Interviewer: What is the target, and where does the binder sit?

Designer: It is a light-independent protochlorophyllide reductase subunit B-like C-terminal domain-containing protein from unclassified Candidatus Omnitrophota, possibly just one domain of it. A 94-residue minibinder lays its first and fourth helices against a largely hydrophobic patch of helix and loop residues.

Interviewer: The target sequence is: MDWEKSVEEKFKRLLEKVPVFLRGMAEEKVSRKAESLAGKEGRPQVTEKDMVDAFFAETPFGFHGPMKNDMKDLGIDYTKYGHVR

The starting binder is: SKALAAVEREIEALGEMAREAVKNESDDIKELVDLLIEIISASLDVPKVEKKLRKTAKKKIKKANAEDAAVMREILDSTIIFHKEVSAYYDENN

Folding the sequences together gives this model.
Amino acid sequence: MDWEKSVEEKFKRLLEKVPVFLRGMAEEKVSRKAESLAGKEGRPQVTEKDMVDAFFAETPFGFHGPMKNDMKDLGIDYTKYGHVR
Amino acid sequence: SKALAAVEREIEALGEMAREAVKNESDDIKELVDLLIEIISASLDVPKVEKKLRKTAKKKIKKANAEDAAVMREILDSTIIFHKEVSAYYDENN
């Protein structure tokens, strides 16, 4: 499935923050979830909302704090998609 | 309590994820994952648990080759962060 160009770059940057031993699994699980979210609405591209929602859905709660900080560092405002600050 | 049950579910989920992530790693790395999950499952006393996590991992890191030691350090650091976060959640919701 196609990804918006800026979203794909942000996805890659977020994955670089994931510990190396988890990175392969995170890439597969998050990308699969993001594409599922876009596909359920019949959309041909993964958006920033899909990617952010996928990270929150696939990341254990105990990693949400660091994940939120990484998103903020990259200029991703996850709160506009309904996620708690 | 409801907060404790939520924490217990998150630790179980971490354990499942970590075991899958290291399934092709050495037996020492797999054993480290099991030991660290057991330690965080036993207590939410953050300072005490962090000390035990570091001591346990140090023993294995000391004997590991450089590649395995790097993986073990990542597992250790991730486990400390996770435990702090779920413990803070418990303190806020208990």

What are the comparisons based on?

Designer: Structures and outcomes alike are computed, not measured, and reflect how a prediction model rates each variant's interface. Every substitution is made in the binder and compared with the baseline, the best design so far.

Interviewer: How does the first round, p.Glu20Lys, fare?

Designer: It is predicted to be tolerated, and the baseline stays. Glu20, on helix 1, rests against target Met25, which lysine only grazes. Binder Met17 also loses contact with target Phe63. Neither these losses nor the charge reversal seems to matter much.

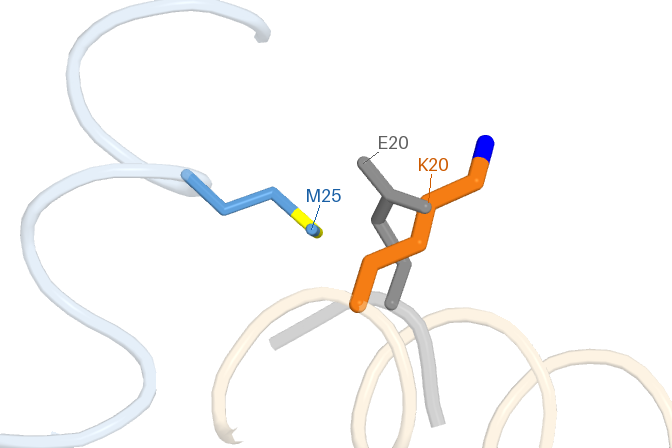
The p.Glu20Lys substitution beside target Met25, with the old side chain gray, the new one orange and the target blue. In every panel, a dashed line is a polar contact in that particular model; the text counts only contacts that most of the models share.

Interviewer: What about p.Ser78Tyr?

Designer: That variant is less likely to bind, by the model. Ser78, on helix 4, sits against target Phe63, and with tyrosine the binder cannot be placed reliably. There may be too little room for a ring.

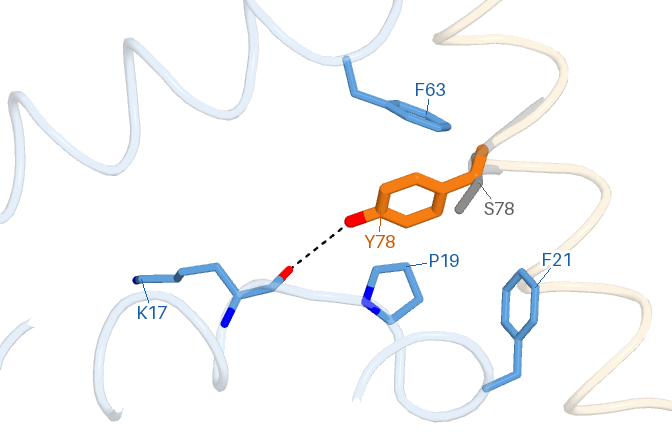
The p.Ser78Tyr substitution with target Lys17, Pro19, Phe21 and Phe63.

Interviewer: And p.Glu74Phe?

Designer: It is predicted to be damaging. Glu74, on helix 4, lies against target Pro19, Val20 and Phe21 and hydrogen-bonds to the backbone of Val20 and Phe21. Phenylalanine's side chain cannot make such bonds, a plausible cause, though the variant's placement is uncertain.

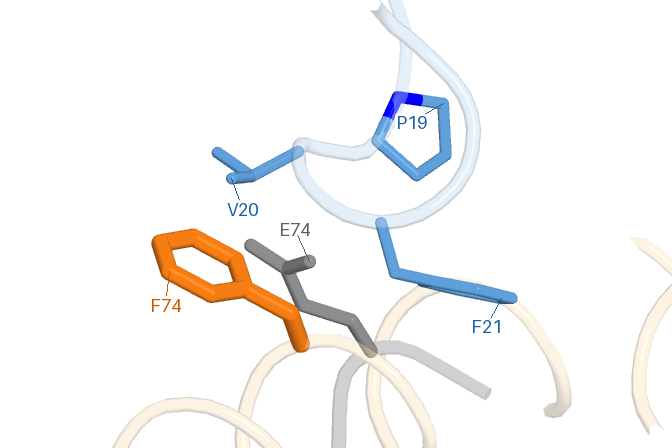
The p.Glu74Phe substitution with target Pro19, Val20 and Phe21.

Interviewer: What does p.Asn65Ser do?

Designer: Predicted binding is about unchanged, so it is not adopted. Neither residue keeps any steady contact with the target from this binder loop.

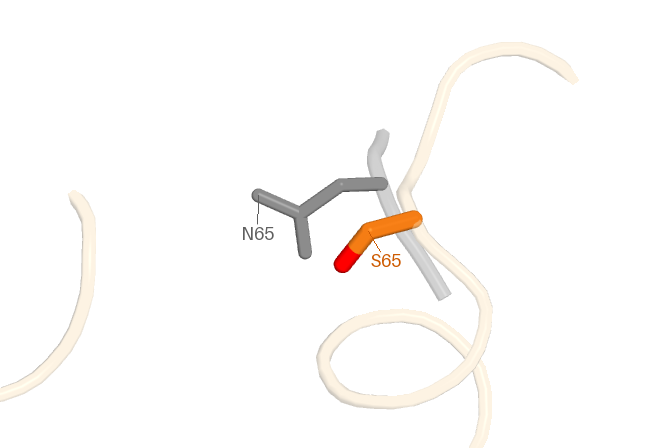
The p.Asn65Ser substitution, with no target residue near enough to draw.

Interviewer: How about p.Ala21Ser?

Designer: By the model, binding becomes less likely. Binder Ala21, on helix 1, touches target Phe21. The variant gives no dependable arrangement to inspect, but a polar hydroxyl may be a poor neighbour for that aromatic ring.

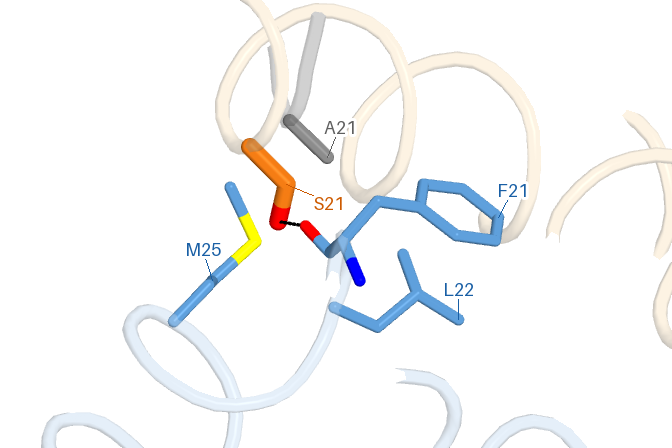
The p.Ala21Ser substitution with target Phe21, Leu22 and Met25.

Interviewer: What happens with p.Glu85Gly?

Designer: It is predicted to be highly advantageous and becomes the baseline. Glu85, on helix 4, meets target Gly62 and hydrogen-bonds to the backbone of target Gly65, whereas glycine just brushes Gly62. Elsewhere, binder Ile81 gains target Phe63, binder Phe82 gains target Pro60, and binder Val86 gains target Phe61. Binder Met17 and Glu74 lose target Phe63 and Pro19, respectively. Glycine usually destabilizes a helix, but here removing the side chain may let the helix settle closer to the target.

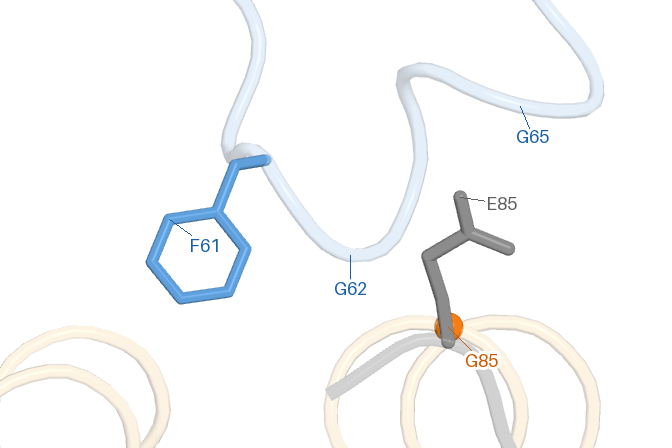
The p.Glu85Gly substitution with target Phe61, Gly62 and Gly65.

Interviewer: On that baseline, what of p.Glu16Asp?

Designer: The prediction is that it is tolerated, and the baseline stands. At this helix 1 position, neither the longer nor the shorter acid steadily engages the target.

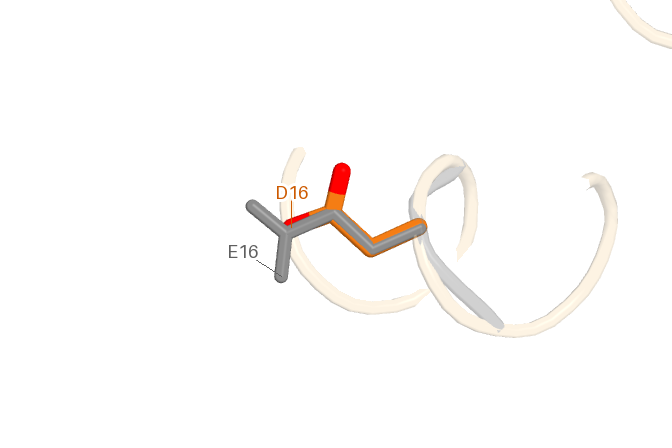
The p.Glu16Asp substitution, with no target residue within drawing range.

Interviewer: And p.Ala21Phe?

Designer: The model makes this variant far less likely to bind. The new ring reaches target Val20 as well as target Phe21, and binder Ala6 picks up target Phe61. However, binder Met17 loses target Pro60, binder Glu20 loses target Met25, and binder Glu74 loses its hydrogen bond to the target's Phe21 backbone. The bulk probably shifts the binder out of position.

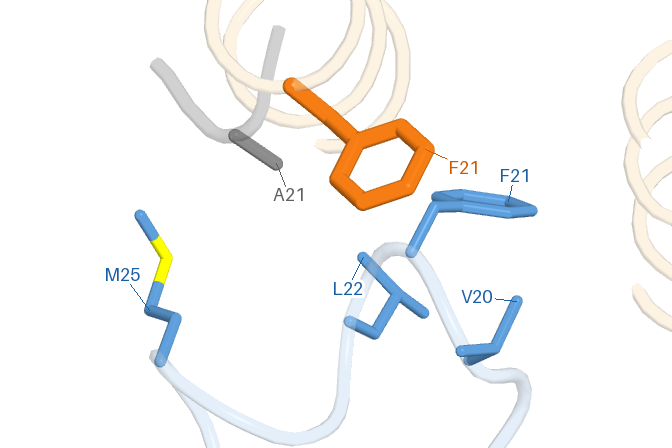
The p.Ala21Phe substitution with target Val20, Phe21, Leu22 and Met25.

Interviewer: How does p.Glu74Lys do?

Designer: It is predicted to be severely damaging. Lysine still touches target Phe21, but gives up glutamate's hydrogen bond to that backbone and its contact with target Val20. Like phenylalanine, it cannot accept a bond from a backbone amide, which suggests that the carboxylate is what matters.

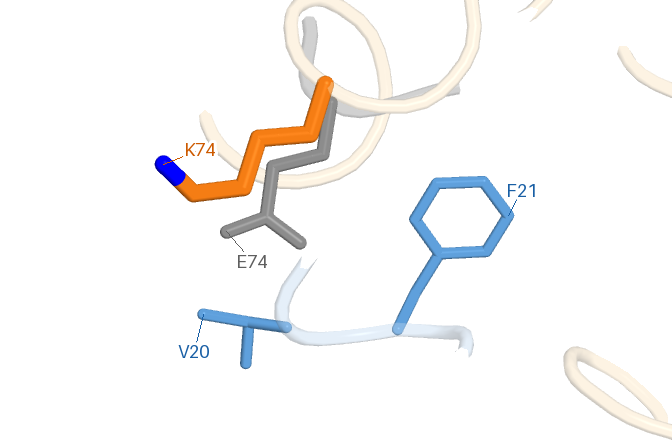
The p.Glu74Lys substitution with target Val20 and Phe21.

Interviewer: What comes of p.Gly85His?

Designer: Binding is much less likely, by the model, so glycine stays. Histidine makes fuller contact with target Gly62, but binder Ile81 loses target Phe63 and binder Phe82 loses target Pro60. Those contacts appeared with glycine, supporting the idea that a large side chain here holds the helix away.

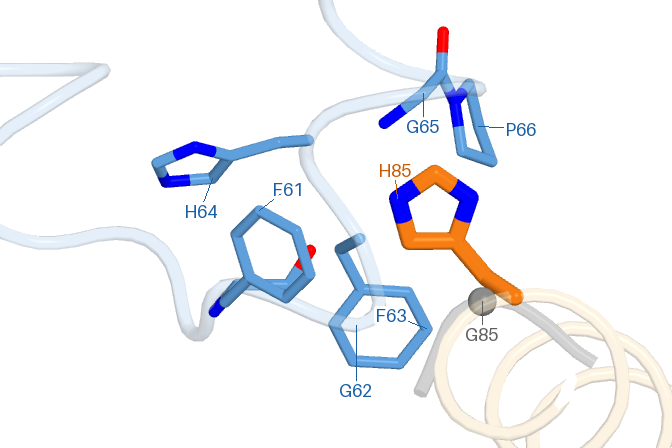
The p.Gly85His substitution with target residues Phe61 through Pro66.

Interviewer: What about p.Ala18Phe?

Designer: This variant is far more likely to bind, by the model, and is the new baseline. Ala18, on helix 1, has no steady target contact, while phenylalanine reaches target Phe21, Leu22 and Phe63. The ring appears to fill a hydrophobic space that a methyl group leaves empty.

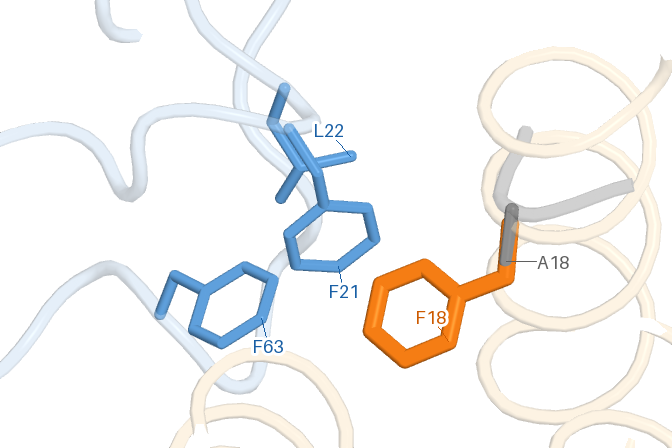
The p.Ala18Phe substitution with target Phe21, Leu22 and Phe63.

Interviewer: How does the round with p.Ala6Phe + p.Ala13Ile go?

Designer: The pair is predicted to be advantageous, and both are carried forward. Neither helix 1 alanine steadily touches the target. Now Phe6 lies against target Phe61, and Ile13 skims target Pro60. Covering more nonpolar surface may explain the gain, but neither substitution can be credited alone.

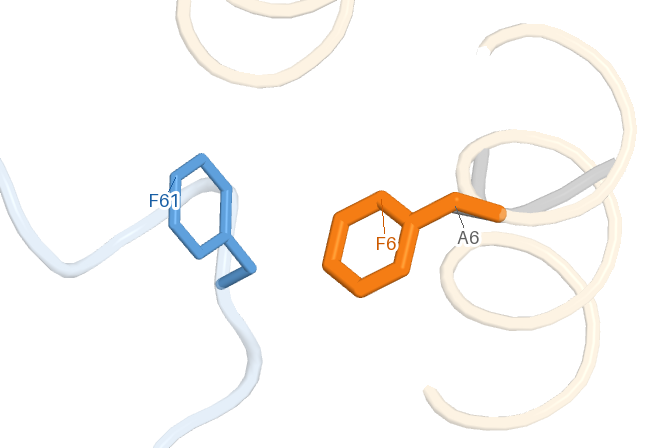
The p.Ala6Phe substitution with target Phe61.

Interviewer: And p.Phe18Tyr + p.Glu20Lys?

Designer: Together they are predicted to be very damaging. In the baseline, Phe18 nestles among target Phe21, Leu22 and Phe63, and Glu20 touches target Met25. The variant has no trustworthy placement. Since the lysine alone is tolerated on the starting design, I suspect the cost of burying tyrosine's hydroxyl, though this round does not isolate it.

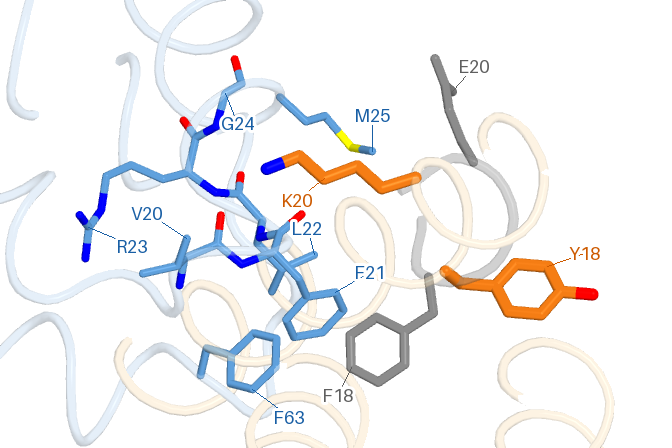
The p.Phe18Tyr + p.Glu20Lys variant laid onto the earlier design's pose, with target residues including Phe21, Leu22, Met25 and Phe63.

Interviewer: What does p.Ser78Ala give?

Designer: It is about as likely to bind, by the model, so serine remains. Alanine keeps the contact with target Phe63 and adds target Phe21. Smallness seems to count for more here than the hydroxyl.

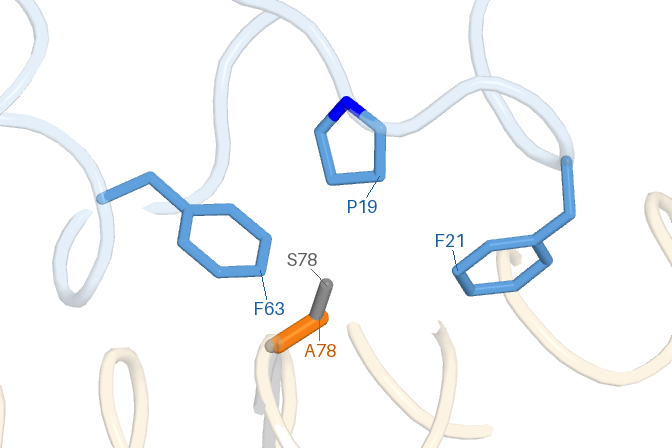
The p.Ser78Ala substitution with target Pro19, Phe21 and Phe63.

Interviewer: How about p.Glu10Leu + p.Ser78Phe?

Designer: That combination is predicted to be highly damaging. Glu10, on helix 1, rests on target Phe61 and hydrogen-bonds to its backbone, a bond leucine cannot form. Phenylalanine may also crowd the spot where Ser78 meets target Phe63. The model cannot settle on a bound arrangement, and either substitution or both could be responsible.

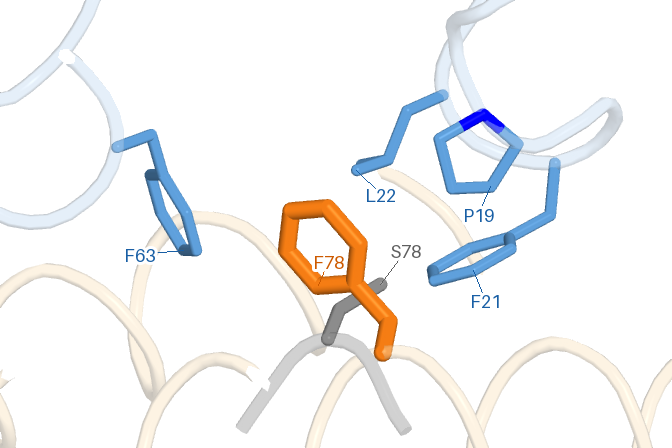
The p.Ser78Phe substitution with target Pro19, Phe21, Leu22 and Phe63.

Interviewer: What happens with p.Met17Tyr?

Designer: It is predicted to be tolerated, and the baseline keeps methionine. On helix 1, tyrosine retains the contacts with target Leu22, Met25 and Pro60 and adds target Lys29. Binder Leu14 gains target Pro60, and binder Ala21 gains target Met25. The contacts do not explain why no benefit follows.

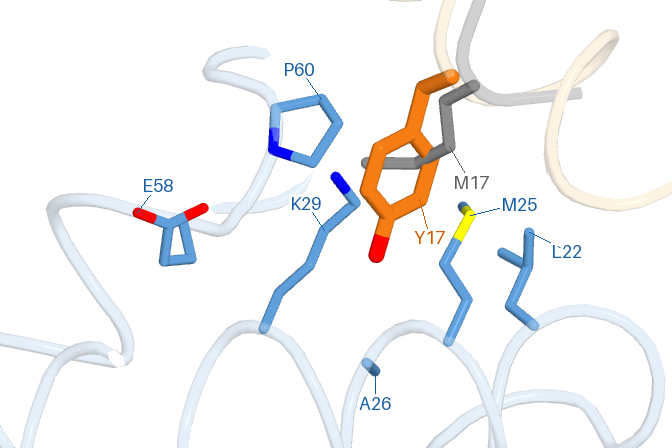
The p.Met17Tyr substitution with target residues including Leu22, Met25, Lys29 and Pro60.

Interviewer: Which design is best overall?

Designer: The one carrying p.Ala6Phe + p.Ala13Ile + p.Ala18Phe + p.Glu85Gly. By the model, it is far more likely to bind than the start, and its interface is predicted with confidence.

Its sequence is: SKALAFVEREIEILGEMFREAVKNESDDIKELVDLLIEIISASLDVPKVEKKLRKTAKKKIKKANAEDAAVMREILDSTIIFHKGVSAYYDENN

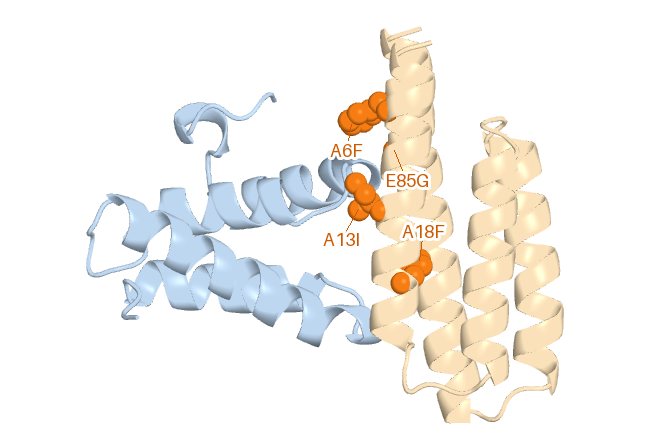
The whole final complex, with the target pale blue, the binder pale orange and side chains that differ from the start as orange spheres.

Interviewer: So what does this target want from a binder?

Designer: The predictions favor hydrophobic cover for its phenylalanines. Binder Phe18 fits among target Phe21, Leu22 and Phe63. Around it, binder Val22 and Ile75 meet target Phe21, while binder Leu14, Ile81 and Phe82 meet target Phe63. Target Phe61 is covered by binder Tyr89 and Phe6, the latter favored together with Ile13.

They also favor Glu74 as a hydrogen-bond partner for the target backbone at Val20 and Phe21, over phenylalanine or lysine. Binder Glu10 bonds similarly at target Phe61, though its separate importance is untested.

Where the helices come close to the target, the predictions favor small binder residues: glycine at 85, alanine at 21, and serine or alanine at 78. Binder positions 16, 17, 20 and 65 tolerate the alternatives tried. What the predictions disfavor is bulk at 21, 78 or 85, a hydroxyl at 21, and possibly a hydroxyl on the ring at 18.